# Shaping a minibinder for a lipocalin-like protein

The target is a lipocalin-like domain-containing protein from Flavobacteriaceae: MTHKLLYCLFCVLLVSCGSEDPETMIPYLEGYWEIKEVTLDDGSVKEFRVNTTIDYIEVTDREGFRKKLQPNLDGSFRTSNLVEYFKITVSEDSLQMHYATPYDEWTETVIHAEDSLIQVLNHDGKMYTYKKFRTFSSMQEKP

The starting binder has 72 residues: MSFEEALERLKELVRRRPVLPEFDSDPDLVRLVEDLLERAKAAGDEDGIRAVFRRLRRLGRGVSPELLAIVQ

Folding the sequences together gives this model.
Amino acid sequence: MTHKLLYCLFCVLLVSCGSEDPETMIPYLEGYWEIKEVTLDDGSVKEFRVNTTIDYIEVTDREGFRKKLQPNLDGSFRTSNLVEYFKITVSEDSLQMHYATPYDEWTETVIHAEDSLIQVLNHDGKMYTYKKFRTFSSMQEKP
Amino acid sequence: MSFEEALERLKELVRRRPVLPEFDSDPDLVRLVEDLLERAKAAGDEDGIRAVFRRLRRLGRGVSPELLAIVQ
């Protein structure tokens, strides 16, 4: 009897974790990011250990952009003229990034953001976990 | 093969593939996408270009600079 009550109380306490104030996540979004893993809609996980393309994100207030960069061996980046501009909306329980390019529009939801890791749920239900891409000291120039 | 038949082929290849950061690890997929983009650009078919990019986004967040050069 008492074990079942304690077990139920323990489960209730565990449910309270994982929710962040969406507005506090905004300062963590900018920087250089590479994919660490993707969680598929069936719960399976694909890990990525080597990436040939990374994301660079800048944020100013509630707007910003993302660019795809390909690092060269000499520390420079190769990129295109495409810039994925976004606007940020904050609701009580979510932080959304509304992207637009000349060819497409989509929304991604930020699930978690901290100094070295962000998690983003894309429009088709896949969750992307990004880790901070650490550049060489000679790669301090912004693209 | 017609543009619409090729686009349906792309949709099927995308459906069967795991999530990738880039699509360029599969030469057959790359060739199909380049053909679709070149044909859509030559025809001035902006909706066709958008349809291709929408399907590529399912594979990951990557549209490589090489693909963008085709339509710029």

The target site combines strands, bearing residues such as Phe48, Lys68 and Tyr128, with loops around Thr52, Ser80 and Tyr103. All structures and binding outcomes here are predicted, not measured.

Each trial makes replacements in the working design, the best binder so far. Initially this is the starting sequence, which has no reliably modelled position on the target.

## Around the binder's fourth helix

Problem 1. With no contacts yet established, what does Arg54→His/Leu68→Ser/Val71→Leu do in helices 3 and 4?

Solution. The variant underperforms in silico. It still has no dependable pose, so contacts cannot explain the result.

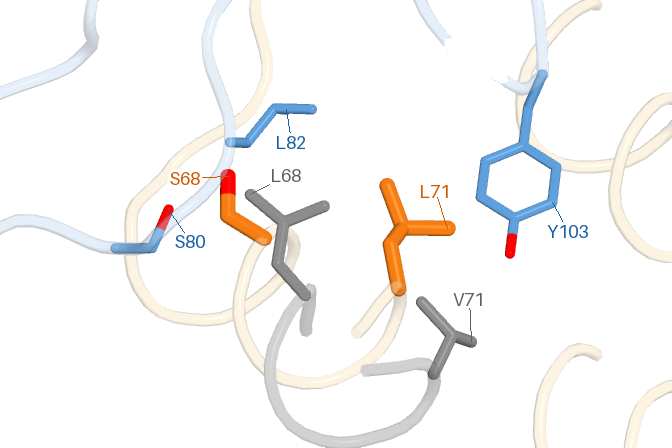
Leu68→Ser/Val71→Leu is shown near target Ser80, Leu82 and Tyr103, with old side chains gray, new ones orange and target residues blue. Here and below, any dashes link polar atoms that lie close in one sampled model; the discussion ignores those that don't recur across predictions.

Problem 2. Glu22→Thr/Phe53→Tyr/Ser64→Leu alters a loop and helices 3 and 4, again without known partners. How does it fare?

Solution. This set underperforms in silico too. Docking remains uncertain, and no single replacement can be blamed.

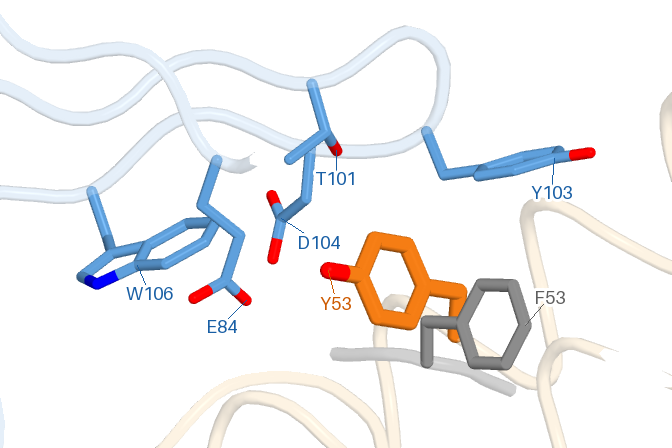
Phe53→Tyr is shown with target Thr101, Tyr103 and Asp104.

Problem 3. Ala69, in helix 4, has no assigned partner. What follows from Ala69→Gly?

Solution. It outperforms the start in silico and becomes the working design. A credible pose emerges, although Gly69 only grazes target Ser80. Losing the methyl group may let the helix adjust or approach more closely.

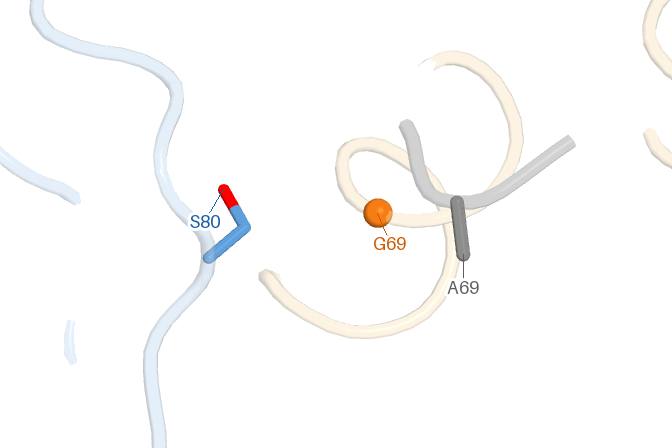
Ala69→Gly is shown beside target Ser80.

## The binder's loops and their neighbors

Problem 4. Binder loop residue Arg61 forms salt bridges with target Asp55 and Glu108, lies near the target's positive Arg66 and Lys68, and hydrogen-bonds to target Tyr130. What does Arg61→Glu do?

Solution. The charge reversal underperforms in silico, and the pose becomes unreliable. Repulsion from the two target acids probably outweighs any attraction to the basic residues.

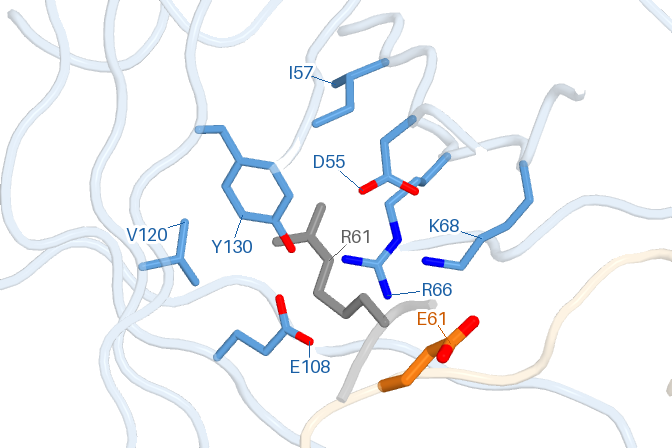
Arg61→Glu is shown among target Asp55, Arg66, Lys68, Glu108 and Tyr130.

Problem 5. Consider Arg54→Trp/Gly62→Ser/Gln72→Met. Arg54 brushes target Asp104, Gly62 brushes target Lys68, and the terminal Gln72 rests on target Asn81 and Leu82. What happens?

Solution. The trio underperforms badly in silico, leaving no trustworthy pose. Tryptophan's bulk or the loss of a flexible loop glycine could be responsible, but their effects are not separated.

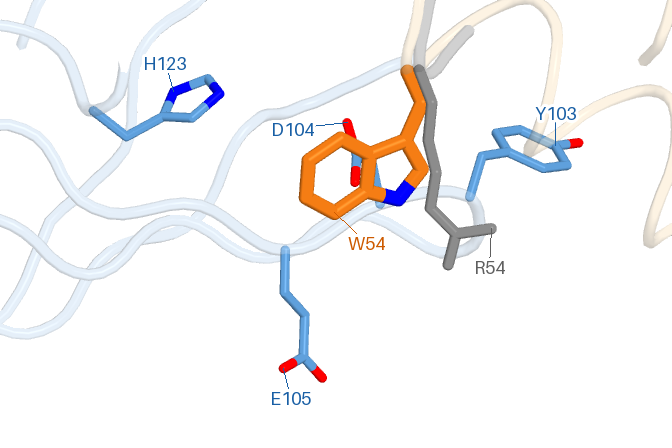
Arg54→Trp is shown near target Tyr103 and Asp104, with the variant laid onto the earlier pose.

Problem 6. Binder loop residue Ser25 has no lasting contact with the target. Does Ser25→Glu matter?

Solution. It underperforms in silico and loses the defined pose. Contacts offer no explanation, though added charge between binder Asp24 and Asp26 might disturb the loop.

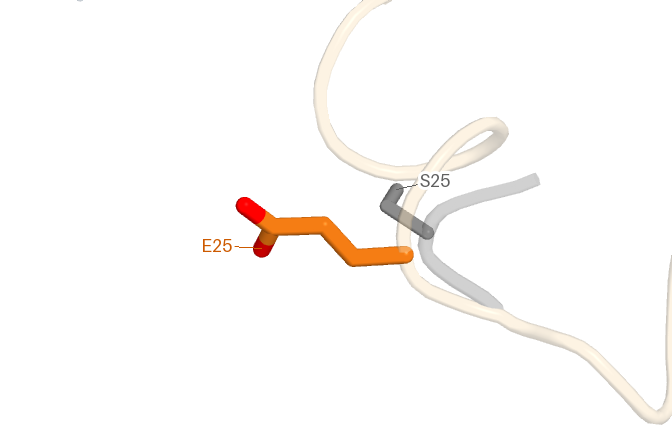
Ser25→Glu is shown with no target residue close enough to draw.

Problem 7. Arg61 has its salt bridges to target Asp55 and Glu108, while Pro65 in helix 4 lies against target Lys68, Leu69, Gln70 and Thr79. What comes of Arg61→Pro/Pro65→Gln?

Solution. The pair outperforms the working design in silico and is kept. Pro61 meets target Tyr128, while Gln65 contacts target Lys67, Lys68 and Leu82, hydrogen-bonding to the Leu82 backbone. Binder Phe53 and Leu68 gain contacts with target Asp104 and Thr101, respectively, and binder Glu66 loses its salt bridge to target Arg78.

The Arg61 salt bridges are thus dispensable in this combination. Neutral proline may stiffen the loop without glutamate's repulsion, but the credit belongs to the pair.

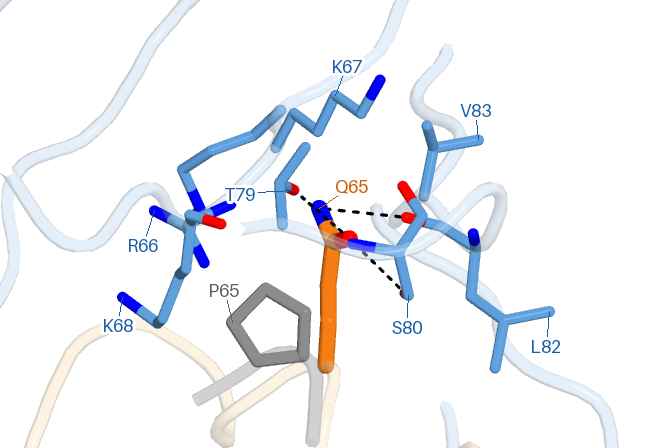
Pro65→Gln is shown near target Lys67, Lys68 and Leu82, with the old binder laid onto the new pose.

Problem 8. Binder loop residue Val19 nestles against target Val38 and Phe48, while Ser25 remains free of the target. How does Val19→Ala/Ser25→Glu compare?

Solution. It underperforms by a wide margin in silico, with no convincing pose. Alanine probably underfills the hydrophobic patch, although Ser25→Glu has already been unfavorable alone.

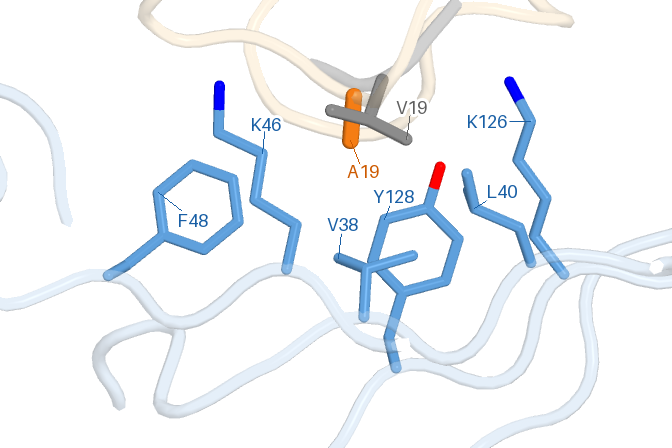
Val19→Ala is shown with target Val38, Phe48 and Tyr128.

Problem 9. Val19→Ala/Asp26→Tyr combines the same shortening, opposite target Val38 and Phe48, with a change at a loop position lacking a regular partner. What is the result?

Solution. Again the variant underperforms heavily in silico and cannot be placed reliably. Suspicion falls on the shared Val19→Ala, though Tyr26 may contribute.

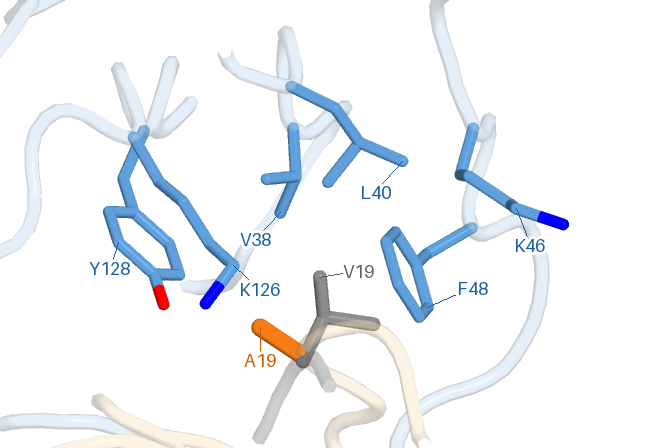
Val19→Ala is shown with target Val38, Leu40 and Phe48.

Problem 10. In the binder's loop, Glu22 forms a salt bridge with target Lys46 and leans on target Phe48. Arg55 in helix 3 has no steady partner, and Leu68 touches target Thr101. What does Glu22→Asn/Arg55→Glu/Leu68→Tyr achieve?

Solution. The combination outperforms in silico, and all three replacements carry forward. Asn22 hydrogen-bonds to target Asn51, Thr52 and Thr53, including backbone atoms of the threonines. Binder Asp24 gains hydrogen bonds to target Thr52 and Gln70. Tyr68 adds a hydrogen bond to target Thr101, while Glu55 stays unengaged.

A short amide that both donates and accepts hydrogen bonds plausibly suits this polar target loop, though its contribution is not isolated.

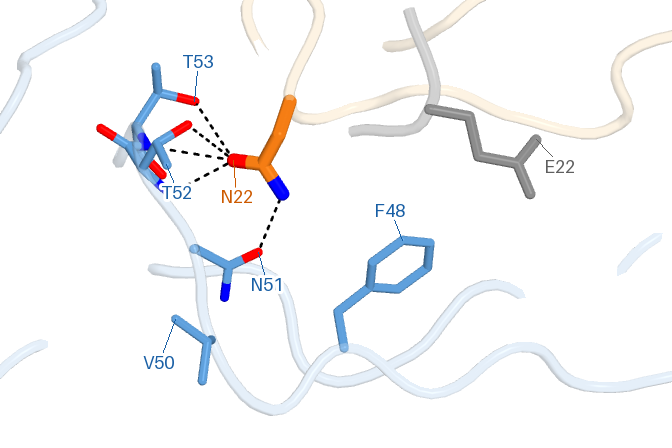
Glu22→Asn is shown at target Asn51, Thr52 and Thr53, with the old binder laid onto the new pose.

## Helix 3 and the target's Tyr103 loop

Problem 11. Val19 now contacts target Val38, Phe48 and Tyr128. Arg50 in helix 3 lies on target Tyr103 and hydrogen-bonds to the target's Pro102 backbone. What does Val19→Ala/Arg50→Glu change?

Solution. The pair underperforms in silico. Ala19 keeps target Val38 and gains a backbone hydrogen bond to target Lys46, but loses both aromatic partners. Glu50 retains its packing without the hydrogen bond. Either loss could matter, and the first fits both earlier Ala19 trials.

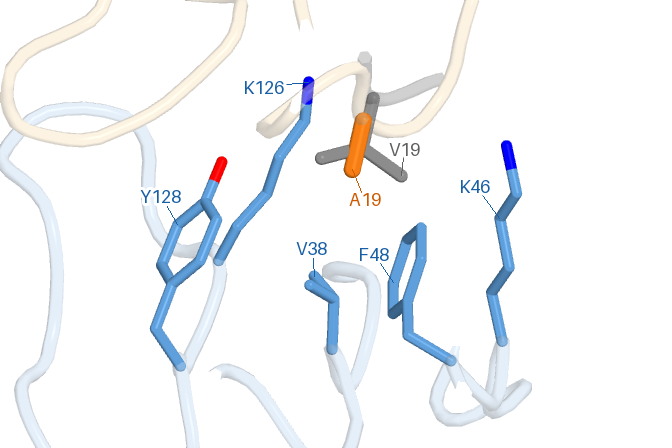
Val19→Ala is shown with target Val38, Lys46, Phe48 and Tyr128.

Problem 12. Along helix 3, Glu46 and Phe53 press against target Tyr103, and Arg58 makes a backbone hydrogen bond to target Lys126. How does Glu46→Asp/Phe53→Glu/Arg58→His fare?

Solution. In silico it underperforms severely, and no clear pose survives. Trading a nonpolar ring for an acid near target Tyr103 and Asp104 is a plausible cause, but either companion replacement could share the blame.

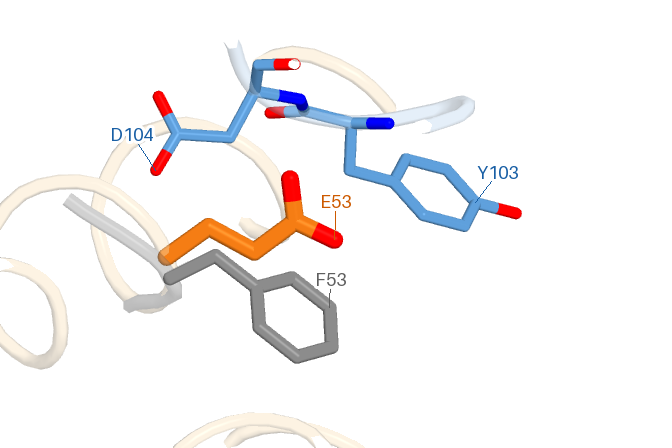
Phe53→Glu is shown near target Tyr103 and Asp104, with the variant laid onto the earlier pose.

Problem 13. Phe53 sits against target Tyr103. What does Phe53→Leu do by itself?

Solution. Leucine outperforms phenylalanine in silico and joins the working design. It keeps the same partner. Elsewhere, binder Pro21 gains a backbone hydrogen bond to target Thr53, and binder Phe23 settles against target Thr53 and Lys68, although binder Asn22 and Gln65 give up some contacts.

A smaller nonpolar side chain may seat the binder better. That would also fit the outcomes with Tyr53 and Glu53, though neither was tried alone.

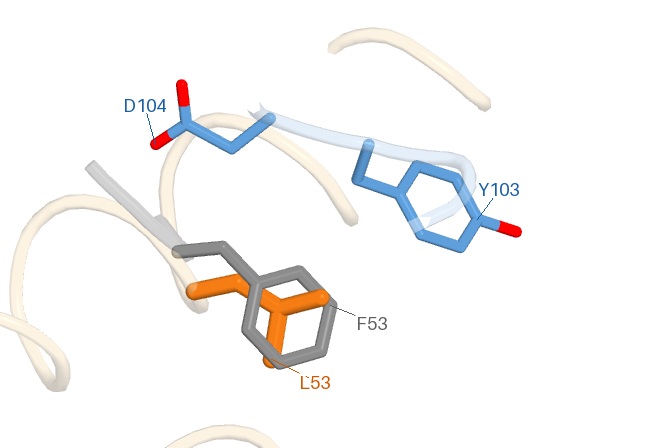
Phe53→Leu is shown beside target Tyr103 and Asp104.

## Contacts around the rim

Problem 14. Asn22 hydrogen-bonds along the target's Asn51 to Thr53 stretch, and Glu66 in helix 4 hydrogen-bonds to target Thr79 and Ser80. What follows from Asn22→Ile/Glu66→Ser?

Solution. The variant underperforms sharply in silico. Ile22 merely rests on target Thr52, Ser66 has no persistent partner, and the recently gained contacts of binder Pro21 and Phe23 disappear. Isoleucine's side chain cannot hydrogen-bond and serine is probably too short, so two polar attachments may fail together.

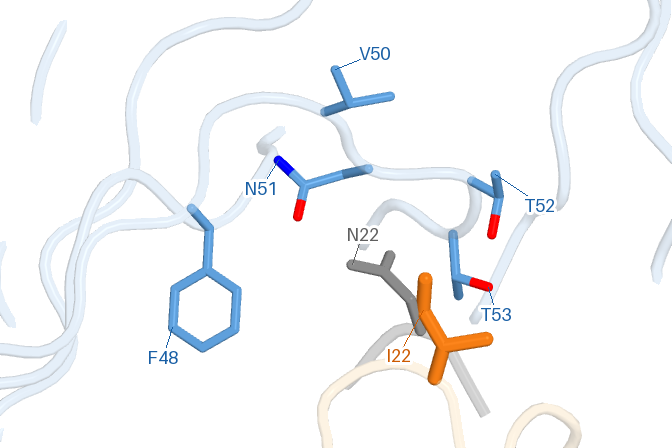
Asn22→Ile is shown at target Asn51, Thr52 and Thr53.

Problem 15. Binder loop residue Pro18 touches target Leu40 and makes a backbone hydrogen bond to target Lys126. What does Pro18→Tyr do?

Solution. This single replacement greatly underperforms in silico. Tyr18 only skims target Lys126, and binder Phe23 loses its packing, despite some new contacts around helix 4. Proline probably holds the loop in a shape that the larger, less constrained tyrosine cannot maintain.

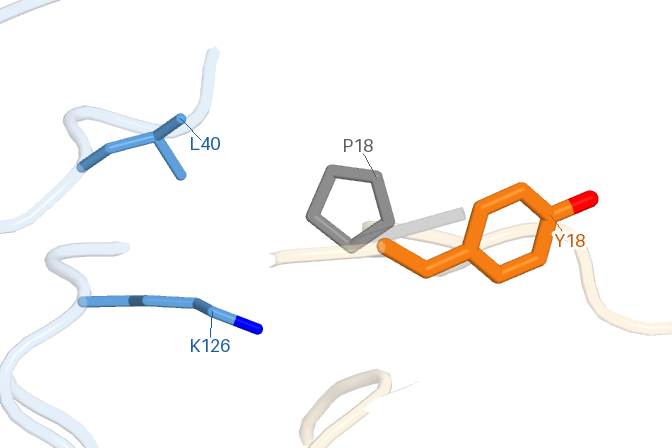
Pro18→Tyr is shown with target Leu40 and Lys126.

Problem 16. Glu46 in helix 3 lies against target Tyr103. How does Glu46→Ile compare?

Solution. Isoleucine underperforms in silico and hardly reaches the ring. Glutamate's longer, flexible chain may matter more here than hydrophobicity, consistent with the earlier trial containing the shorter Asp46.

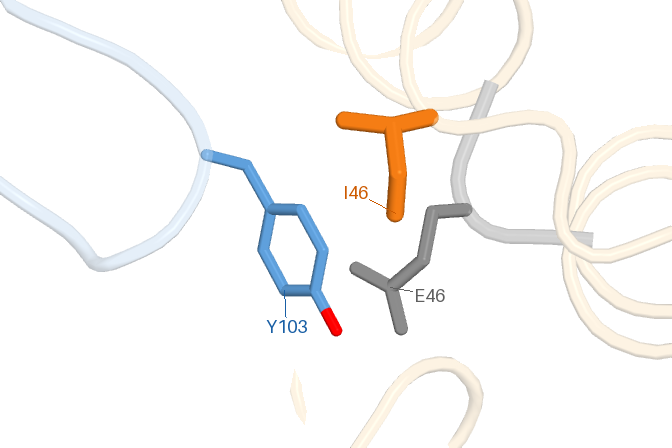
Glu46→Ile is shown beside target Tyr103.

## What the target wants

The best design comes from trial 13 and carries Glu22→Asn/Phe53→Leu/Arg55→Glu/Arg61→Pro/Pro65→Gln/Leu68→Tyr/Ala69→Gly. It far outperforms the start in silico, with a confidently predicted interface: MSFEEALERLKELVRRRPVLPNFDSDPDLVRLVEDLLERAKAAGDEDGIRAVLRELRRLGPGVSQELYGIVQ

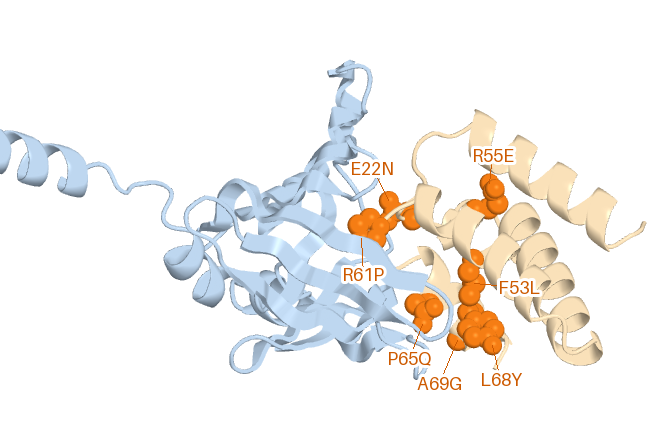
The final complex shows the target in pale blue and the binder in pale orange, with side chains that differ from the start as orange spheres.

The predictions favor a binder loop with compact nonpolar residues followed by polar ones. Pro18 meets target Leu40, Val19 covers target Val38, Phe48 and Tyr128, and Asn22 and Asp24 hydrogen-bond to the target loop around Thr52.

Target Tyr103 gathers binder Glu46, Ile49, Arg50, Leu53 and Tyr68, whose hydrogen bond now goes to this tyrosine. The models prefer reach at position 46 and a medium-sized nonpolar side chain at 53. Nearby, binder Arg57 forms a salt bridge with target Asp104, though it is never varied. Binder Pro61 rests on target Arg66 and Tyr128, Glu66 supplies a long polar side chain to target Thr79 and Ser80, and glycine is preferred to alanine at binder position 69.

On the binder, the predictions argue against tyrosine at 18, glutamate at 25 or 61, and isoleucine at 46. Less certainly, because these appear only in combinations, they also disfavor alanine at 19, isoleucine at 22, an acid at 53 and serine at 66.